# Binding a Brevundimonas anti-anti-sigma factor

A lone cysteine sits in a helix of the anti-anti-sigma regulatory factor from Brevundimonas, with a leucine beside it. This site is the target for a helical minibinder of 77 residues.

Target sequence: MTKRVLIDAALVVKNVVVLRQAILDAFEEDDTISLDLADEQPVDLCGLQLIESARRQARAVGKTLVLERPATEFRPVLDAAGFLTDATADDLQFWLHQGPAQ

Starting binder: SLSYFLKVGLIIILAIIEGKDPKEAVEEYFKDEDEKVKEEIKESLKFFYGNFGKFSAKSLKKAYSKEDIEEIKKILN

Predicted structure:
Amino acid sequence: MTKRVLIDAALVVKNVVVLRQAILDAFEEDDTISLDLADEQPVDLCGLQLIESARRQARAVGKTLVLERPATEFRPVLDAAGFLTDATADDLQFWLHQGPAQ
Amino acid sequence: SLSYFLKVGLIIILAIIEGKDPKEAVEEYFKDEDEKVKEEIKESLKFFYGNFGKFSAKSLKKAYSKEDIEEIKKILN
Repeated sequence: MTKRVLIDAALVVKNVVVLRQAILDAFEEDDTISLDLADEQPVDLCGLQLIESARRQARAVGKTLVLERPATEFRPVLDAAGFLTDATADDLQFWLHQGPAQ
Repeated sequence: SLSYFLKVGLIIILAIIEGKDPKEAVEEYFKDEDEKVKEEIKESLKFFYGNFGKFSAKSLKKAYSKEDIEEIKKILN
């Protein structure tokens, strides 16, 4: 089962604690959580760190975090922050929905 | 209850803004943790290693207001 979590607050430092708790609460209900990020949503480095932190924490407890849509609009910040440096196939699938070819 | 990965990232941002060595700031913050935690912190530092030099204090001060910096400090306390 997959729970969709609408993120309609800015993915920035002032919201990071509240948004993290919302993601954790969702994982208590389901093993797979899909983050639905609003179009043109403000994001900073702290917001990307929140998403990656949630991804790592889910993996540690056998759960799955996914993005409802590819994070292509975040690519400049992702590149600058190094999230795509030496990215694995799993990283590319997570952030950009770029999977291996058939 | 924030993950160590998120805390490491926030400490690095604050250290760069304050003109401190990011690696030393992270190690000081976690100095009293057990070796299991310290190993996890090393992995987090490895992730950020190639990229925390891309952000200068000037650029981070433009990106983060004084209120944002105070919020980072609050999260880390």

All structures and outcomes here are computed, and none is measured in the laboratory. Mutations are always in the binder, and each mutant is compared with the baseline, the best design so far.

## Mutant 1

Problem: Do Lys54Asp and Ile75Val improve predicted recognition of the target?

Solution: No, predicted recognition worsens. In the baseline, Lys54 grazes target Asp79 and Ala80, and Ile75 rests on target Val17. The mutant cannot be placed reliably. Repulsion from Asp79 or the shorter valine could be responsible.

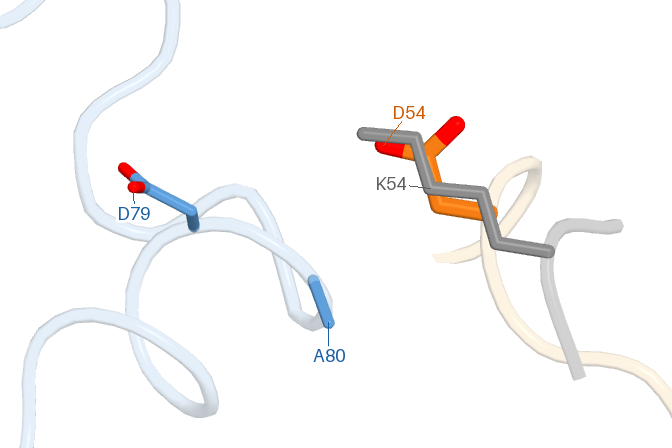
Lys54Asp near target Asp79 and Ala80, with the old side chain gray, the new one orange and target residues blue. Only one of the repeated predictions is pictured each time, with dashes for its possible hydrogen bonds; the text follows the consensus of the predictions, so the two can differ.

## Mutant 2

Problem: Do Lys36Glu and Phe55Gln make a better or a worse binder?

Solution: Neither; predicted binding stays comparable, and the baseline stands. Position 36 has no lasting target contact either way. Loop residue 55 trades packing on target Leu45, Ala80 and Ala81 for a hydrogen bond to the Ala80 backbone, so its ring seems dispensable.

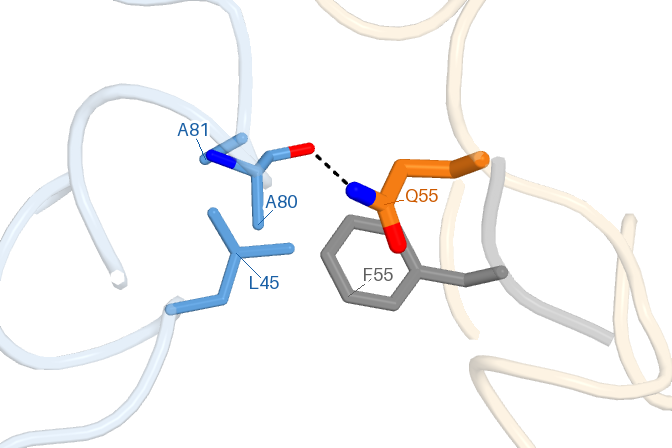
Phe55Gln beside target Leu45, Ala80 and Ala81.

## Mutant 3

Problem: With Ser3Asp and Asn51Val, does the binder become less sticky?

Solution: No, it is predicted to be stickier and becomes the baseline. In helix 1, Ser3 hardly reaches target Arg20, whereas Asp3 forms a salt bridge with it. In helix 3, Val51 keeps target Ala81 and exchanges Gly82 for Phe83, a natural partner for a nonpolar side chain. Either mutation could supply the gain.

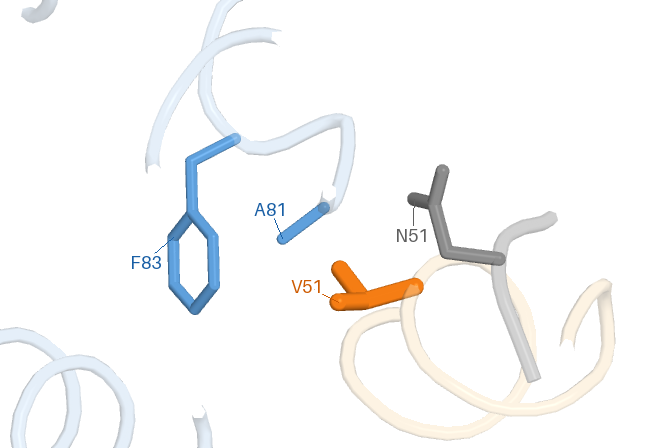
Asn51Val near target Ala81 and Phe83, with the old binder overlaid on the new pose.

## Mutant 4

Problem: Will the mutant with Leu2Phe, Phe5Tyr and Phe48Glu bind worse?

Solution: Yes, worse in the prediction. Phe2 and Tyr5 preserve their predecessors' contacts, and Phe2 adds target Leu50. Glu48, however, gives up packing on target Gln49, Glu52 and Phe83 for a hydrogen bond to Gln49. Losing that ring, and putting an acid near Glu52, is the likeliest cost.

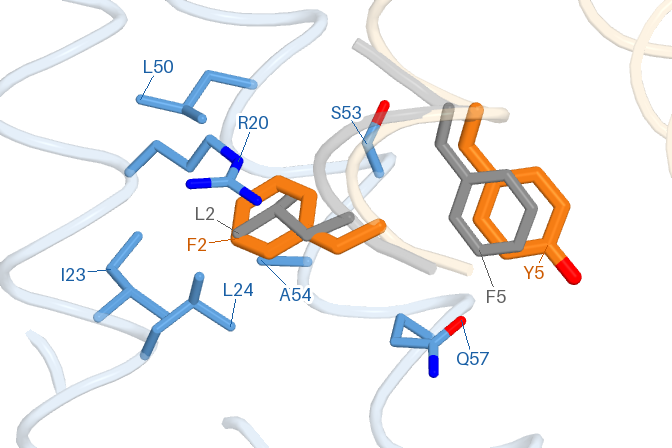
Leu2Phe and Phe5Tyr among target Arg20, Leu24, Leu50, Ser53 and Gln57.

## Mutant 5

Problem: Would Phe5Lys, Phe55Ala and Tyr64Gln tighten or loosen the grip?

Solution: They tighten the predicted grip greatly, and all three enter the baseline. Like Phe5, Lys5 lies against target Ser53, Arg56 and Gln57, but it also hydrogen-bonds to Gln57. Ala55 keeps target Ala81 and releases Leu45. Gln64 retains the tyrosine's hydrogen bonds to the backbone of target Leu45 and Cys46, and adds a bond to Asp44. Flexible polar side chains may suit these spots better than rings, though no mutation is tested alone.

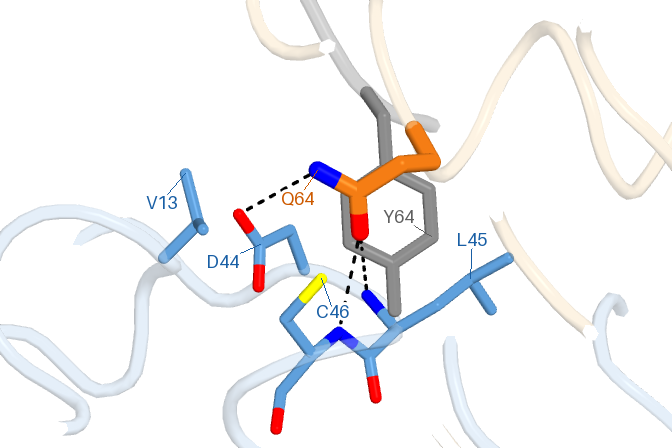
Tyr64Gln near target Asp44, Leu45 and Cys46, with the old binder overlaid on the new pose.

## Mutant 6

Problem: Do Leu2Val, Lys54Gln and Glu71Asn confer better predicted recognition?

Solution: No, predicted recognition falls sharply. In the baseline, Leu2 nestles among target Arg20, Leu24, Ser53, Ala54 and Gln57. Lys54 bonds to the backbone of target Thr85, and Glu71 touches target Val13 and Lys14. All three replacements are shorter and may lack the reach, but no trustworthy pose emerges to show it.

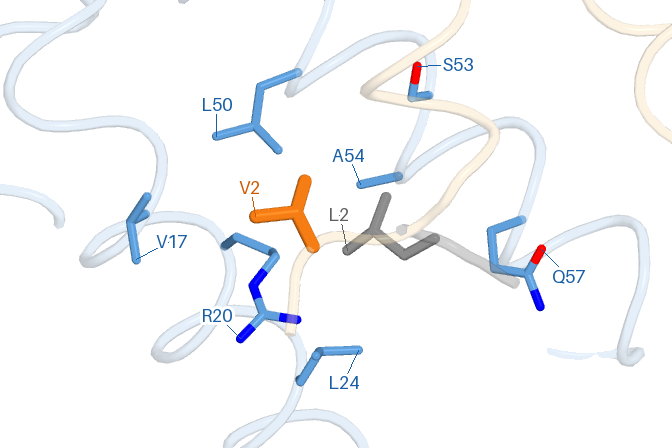
Leu2Val near target Arg20, Leu24 and Ala54, overlaid on the baseline pose.

## Mutant 7

Problem: Is the binder better or worse with Phe47Met and Phe48Tyr?

Solution: It is predicted to be much worse. In the baseline, Phe47 lies against target Glu52 and Arg56, while Phe48 meets target Gln49, Glu52 and Phe83. Methionine lacks the flat face that can favor contact with arginine, but the mutant's placement is too uncertain to assign blame.

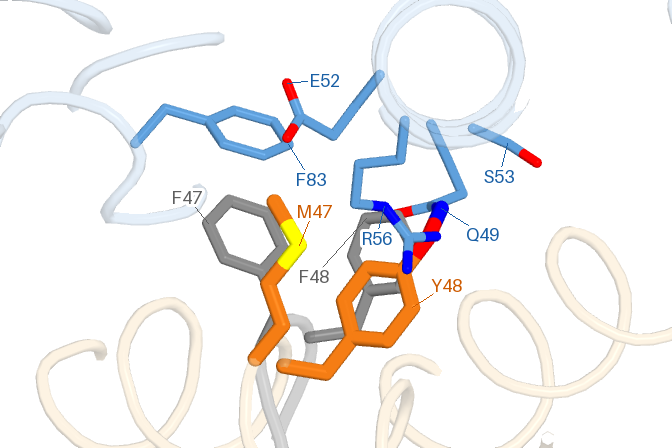
Phe48Tyr and Phe47Met beside target Gln49, Glu52, Arg56 and Phe83.

## Mutant 8

Problem: Do Val51Asn and Ala63Leu make the binder less sticky?

Solution: Yes, the model makes it less sticky. Val51 packs against target Gly82 and Phe83, which the restored asparagine only brushes. In helix 4, Leu63 keeps target Leu45 and adds Val77, without a net benefit. Weaker nonpolar packing at 51 is a plausible cause, although the bulkier leucine may contribute.

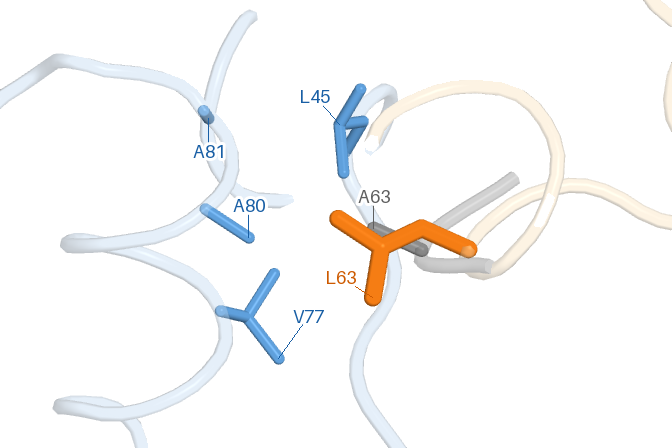
Ala63Leu near target Leu45, Val77, Ala80 and Ala81.

## Mutant 9

Problem: Is the mutant carrying Leu2Val and Phe47Gln going to bind worse?

Solution: Yes, it is expected to bind far worse, and it finds no dependable pose. Valine shortens the side chain that reaches target Leu24 and Ala54, while glutamine removes the ring against target Arg56. Both positions also change in earlier mutants that fare badly, so either could matter.

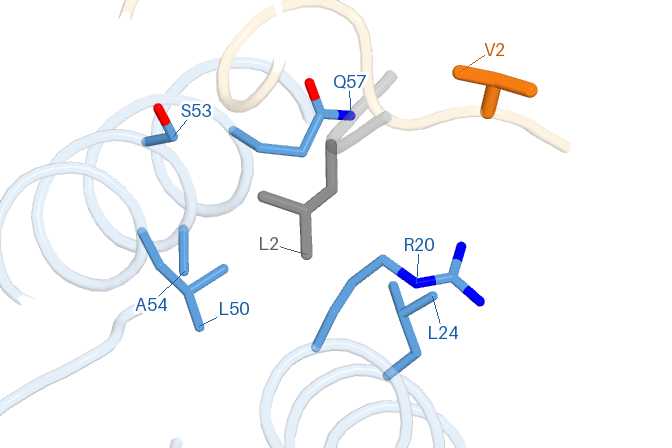
Leu2Val among target Leu24, Ser53, Ala54 and Gln57, overlaid on the baseline pose.

## Mutant 10

Problem: Would Glu43Asp and Asp68Asn strengthen or weaken the hold?

Solution: Probably neither; the computed hold is similar, and the baseline remains. Asp43 preserves the salt bridge to target Arg56. Asn68 still touches target Val13 and removes a negative charge near target Asp44, but binder Gln64 loses its hydrogen bond to Asp44. These effects may cancel, or simply be small.

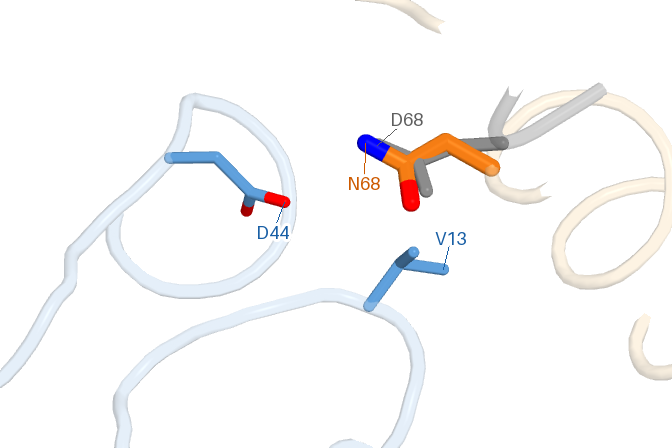
Asp68Asn near target Val13 and Asp44.

## Mutant 11

Problem: Does the binder recognize its target better with Leu6Asn and Leu10Ala?

Solution: No, predicted recognition is much poorer, with no convincing arrangement of the complex. In the baseline, Leu6 packs against target Val16, Arg20 and Leu50, and Leu10 covers target Cys46. A polar residue and a small one probably strip helix 1 of much of its hydrophobic binding face.

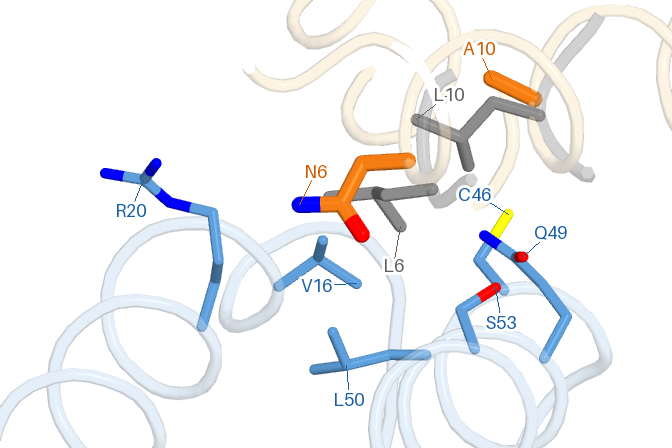
Leu6Asn and Leu10Ala near target Val16, Cys46 and Leu50, overlaid on the baseline pose.

## Mutant 12

Problem: Do Leu2Val and Asp3Asn yield a better binder or a worse one?

Solution: A far worse one by prediction, with its position unresolved. Neutral asparagine cannot retain Asp3's salt bridge to target Arg20. Leu2Val now appears in three steep declines, which suggests that valine fills the hollow by target Leu24 poorly, though another mutation always accompanies it.

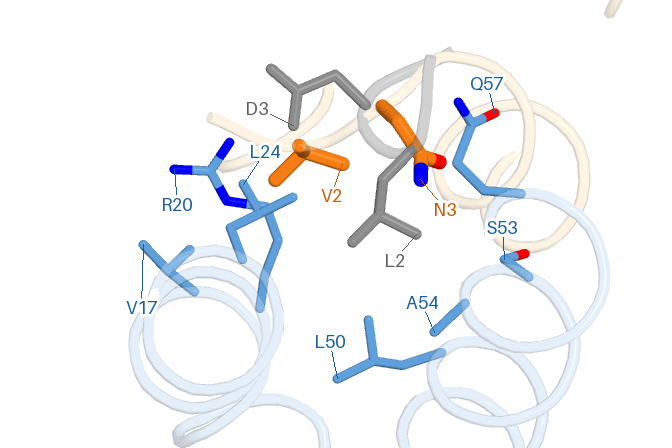
Leu2Val and Asp3Asn near target Arg20 and Leu24, overlaid on the baseline pose.

## Mutant 13

Problem: Does stickiness decrease with Leu2Gln and Lys5Leu?

Solution: Yes, predicted stickiness drops steeply. Gln2 abandons the leucine's hollow and merely skims target Gln57. Leu5 still touches target Arg56 and Gln57 but loses the hydrogen bonds to Ser53 and Gln57. The pattern suggests that position 2 needs nonpolar bulk and position 5 benefits from a polar tip.

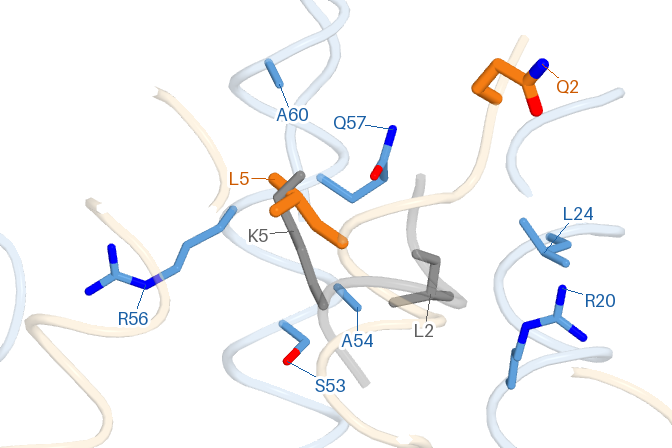
Lys5Leu and Leu2Gln near target Leu24, Ser53, Arg56 and Gln57.

## Mutant 14

Problem: Will Phe48Ala with Ala63Leu bind the target less well?

Solution: Yes, predicted binding is far weaker. Ala48 loses the ring's contacts with target Gln49, Glu52 and Phe83, while residue 63 still touches target Leu45. The missing ring probably leaves a gap, although Ala63Leu also appears in the weaker mutant 8.

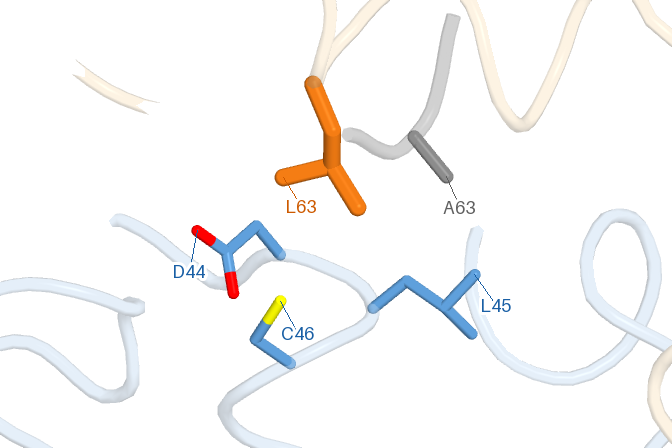
Ala63Leu beside target Asp44, Leu45 and Cys46, with the old binder overlaid on the new pose.

## Mutant 15

Problem: Do Val51Ala, Ala55Gly and Ile75Thr tighten or loosen the grip?

Solution: They loosen the modelled grip. Ala51 keeps target Phe83 but loses Gly82, Gly55 no longer presses on target Ala81, and Thr75 scarcely reaches target Val16 and Val17. Each mutation removes nonpolar surface, so the losses may add up.

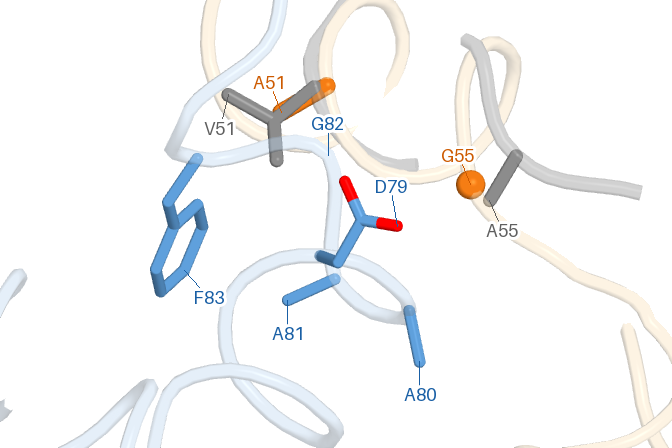
Val51Ala and Ala55Gly near target Ala81, Gly82 and Phe83.

## Mutant 16

Problem: Do Phe48Tyr and Ala57Met improve recognition?

Solution: Yes, predicted recognition improves, and both join the baseline. Tyr48 keeps the ring against target Gln49, Glu52 and Phe83, and adds hydrogen bonds to Ser53 and to the backbone of Gln49 and Ser53. Binder residue 57 has no lasting target contact before or after, so tyrosine is the likelier contributor. This also points to Phe47Met, or its pairing with tyrosine, as the trouble in mutant 7.

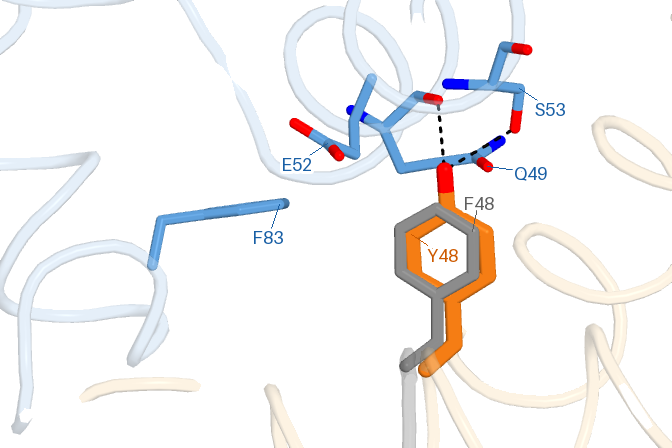
Phe48Tyr among target Gln49, Glu52, Ser53 and Phe83.

## Mutant 17

Problem: Do Ala63Gly and Glu71Ala make a better or a worse binder?

Solution: A much worse binder, as modelled. Gly63 loses target Leu45, while Ala71 loses target Lys14 and only grazes Val13. Binder Ser59 and Leu60 also part from target Ala80 and Ala81, perhaps because glycine unsettles helix 4.

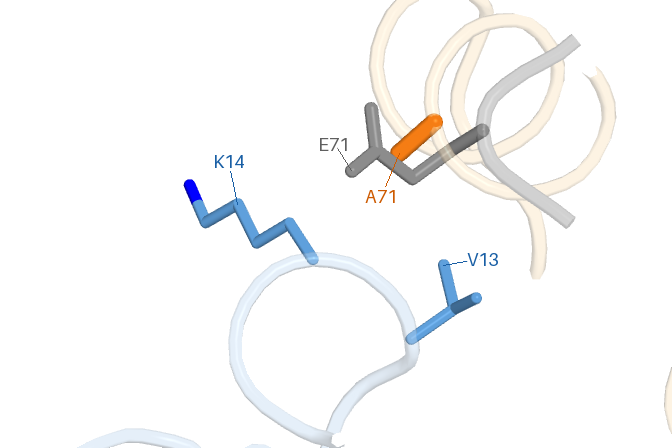
Glu71Ala beside target Val13 and Lys14.

## What the target wants

The best design is mutant 16, predicted to bind far better than the start, with a confidently modelled interface. It carries Ser3Asp, Phe5Lys, Phe48Tyr, Asn51Val, Phe55Ala, Ala57Met and Tyr64Gln.

Final binder: SLDYKLKVGLIIILAIIEGKDPKEAVEEYFKDEDEKVKEEIKESLKFYYGVFGKASMKSLKKAQSKEDIEEIKKILN

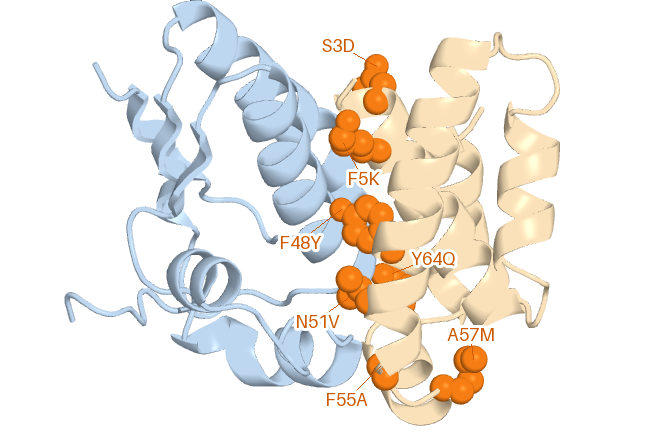
The final complex, with the target pale blue, the binder pale orange and side chains that differ from the start as orange spheres.

Along helix 1, the predictions favor leucines at 2, 6 and 10, covering target Leu24, Leu50 and Cys46. Beside them, they favor an acid at 3 for target Arg20 and a long polar side chain at 5 for target Gln57.

In helix 3, they favor phenylalanine at 47 against target Arg56, tyrosine at 48 to combine packing with hydrogen bonds, and valine at 51 against target Phe83. Further along, Ala63 and Gln64 suit target Leu45 and its neighbors, while Glu71 and Ile75 cover the target helix from Val13 to Val17.

Because the mutations come in groups, these preferences are inferences. The predictions argue against shrinking the leucines or making them polar, removing the ring at 47 or 48, replacing Ala63 with glycine or leucine, and shortening the side chains at 54, 71 and 75.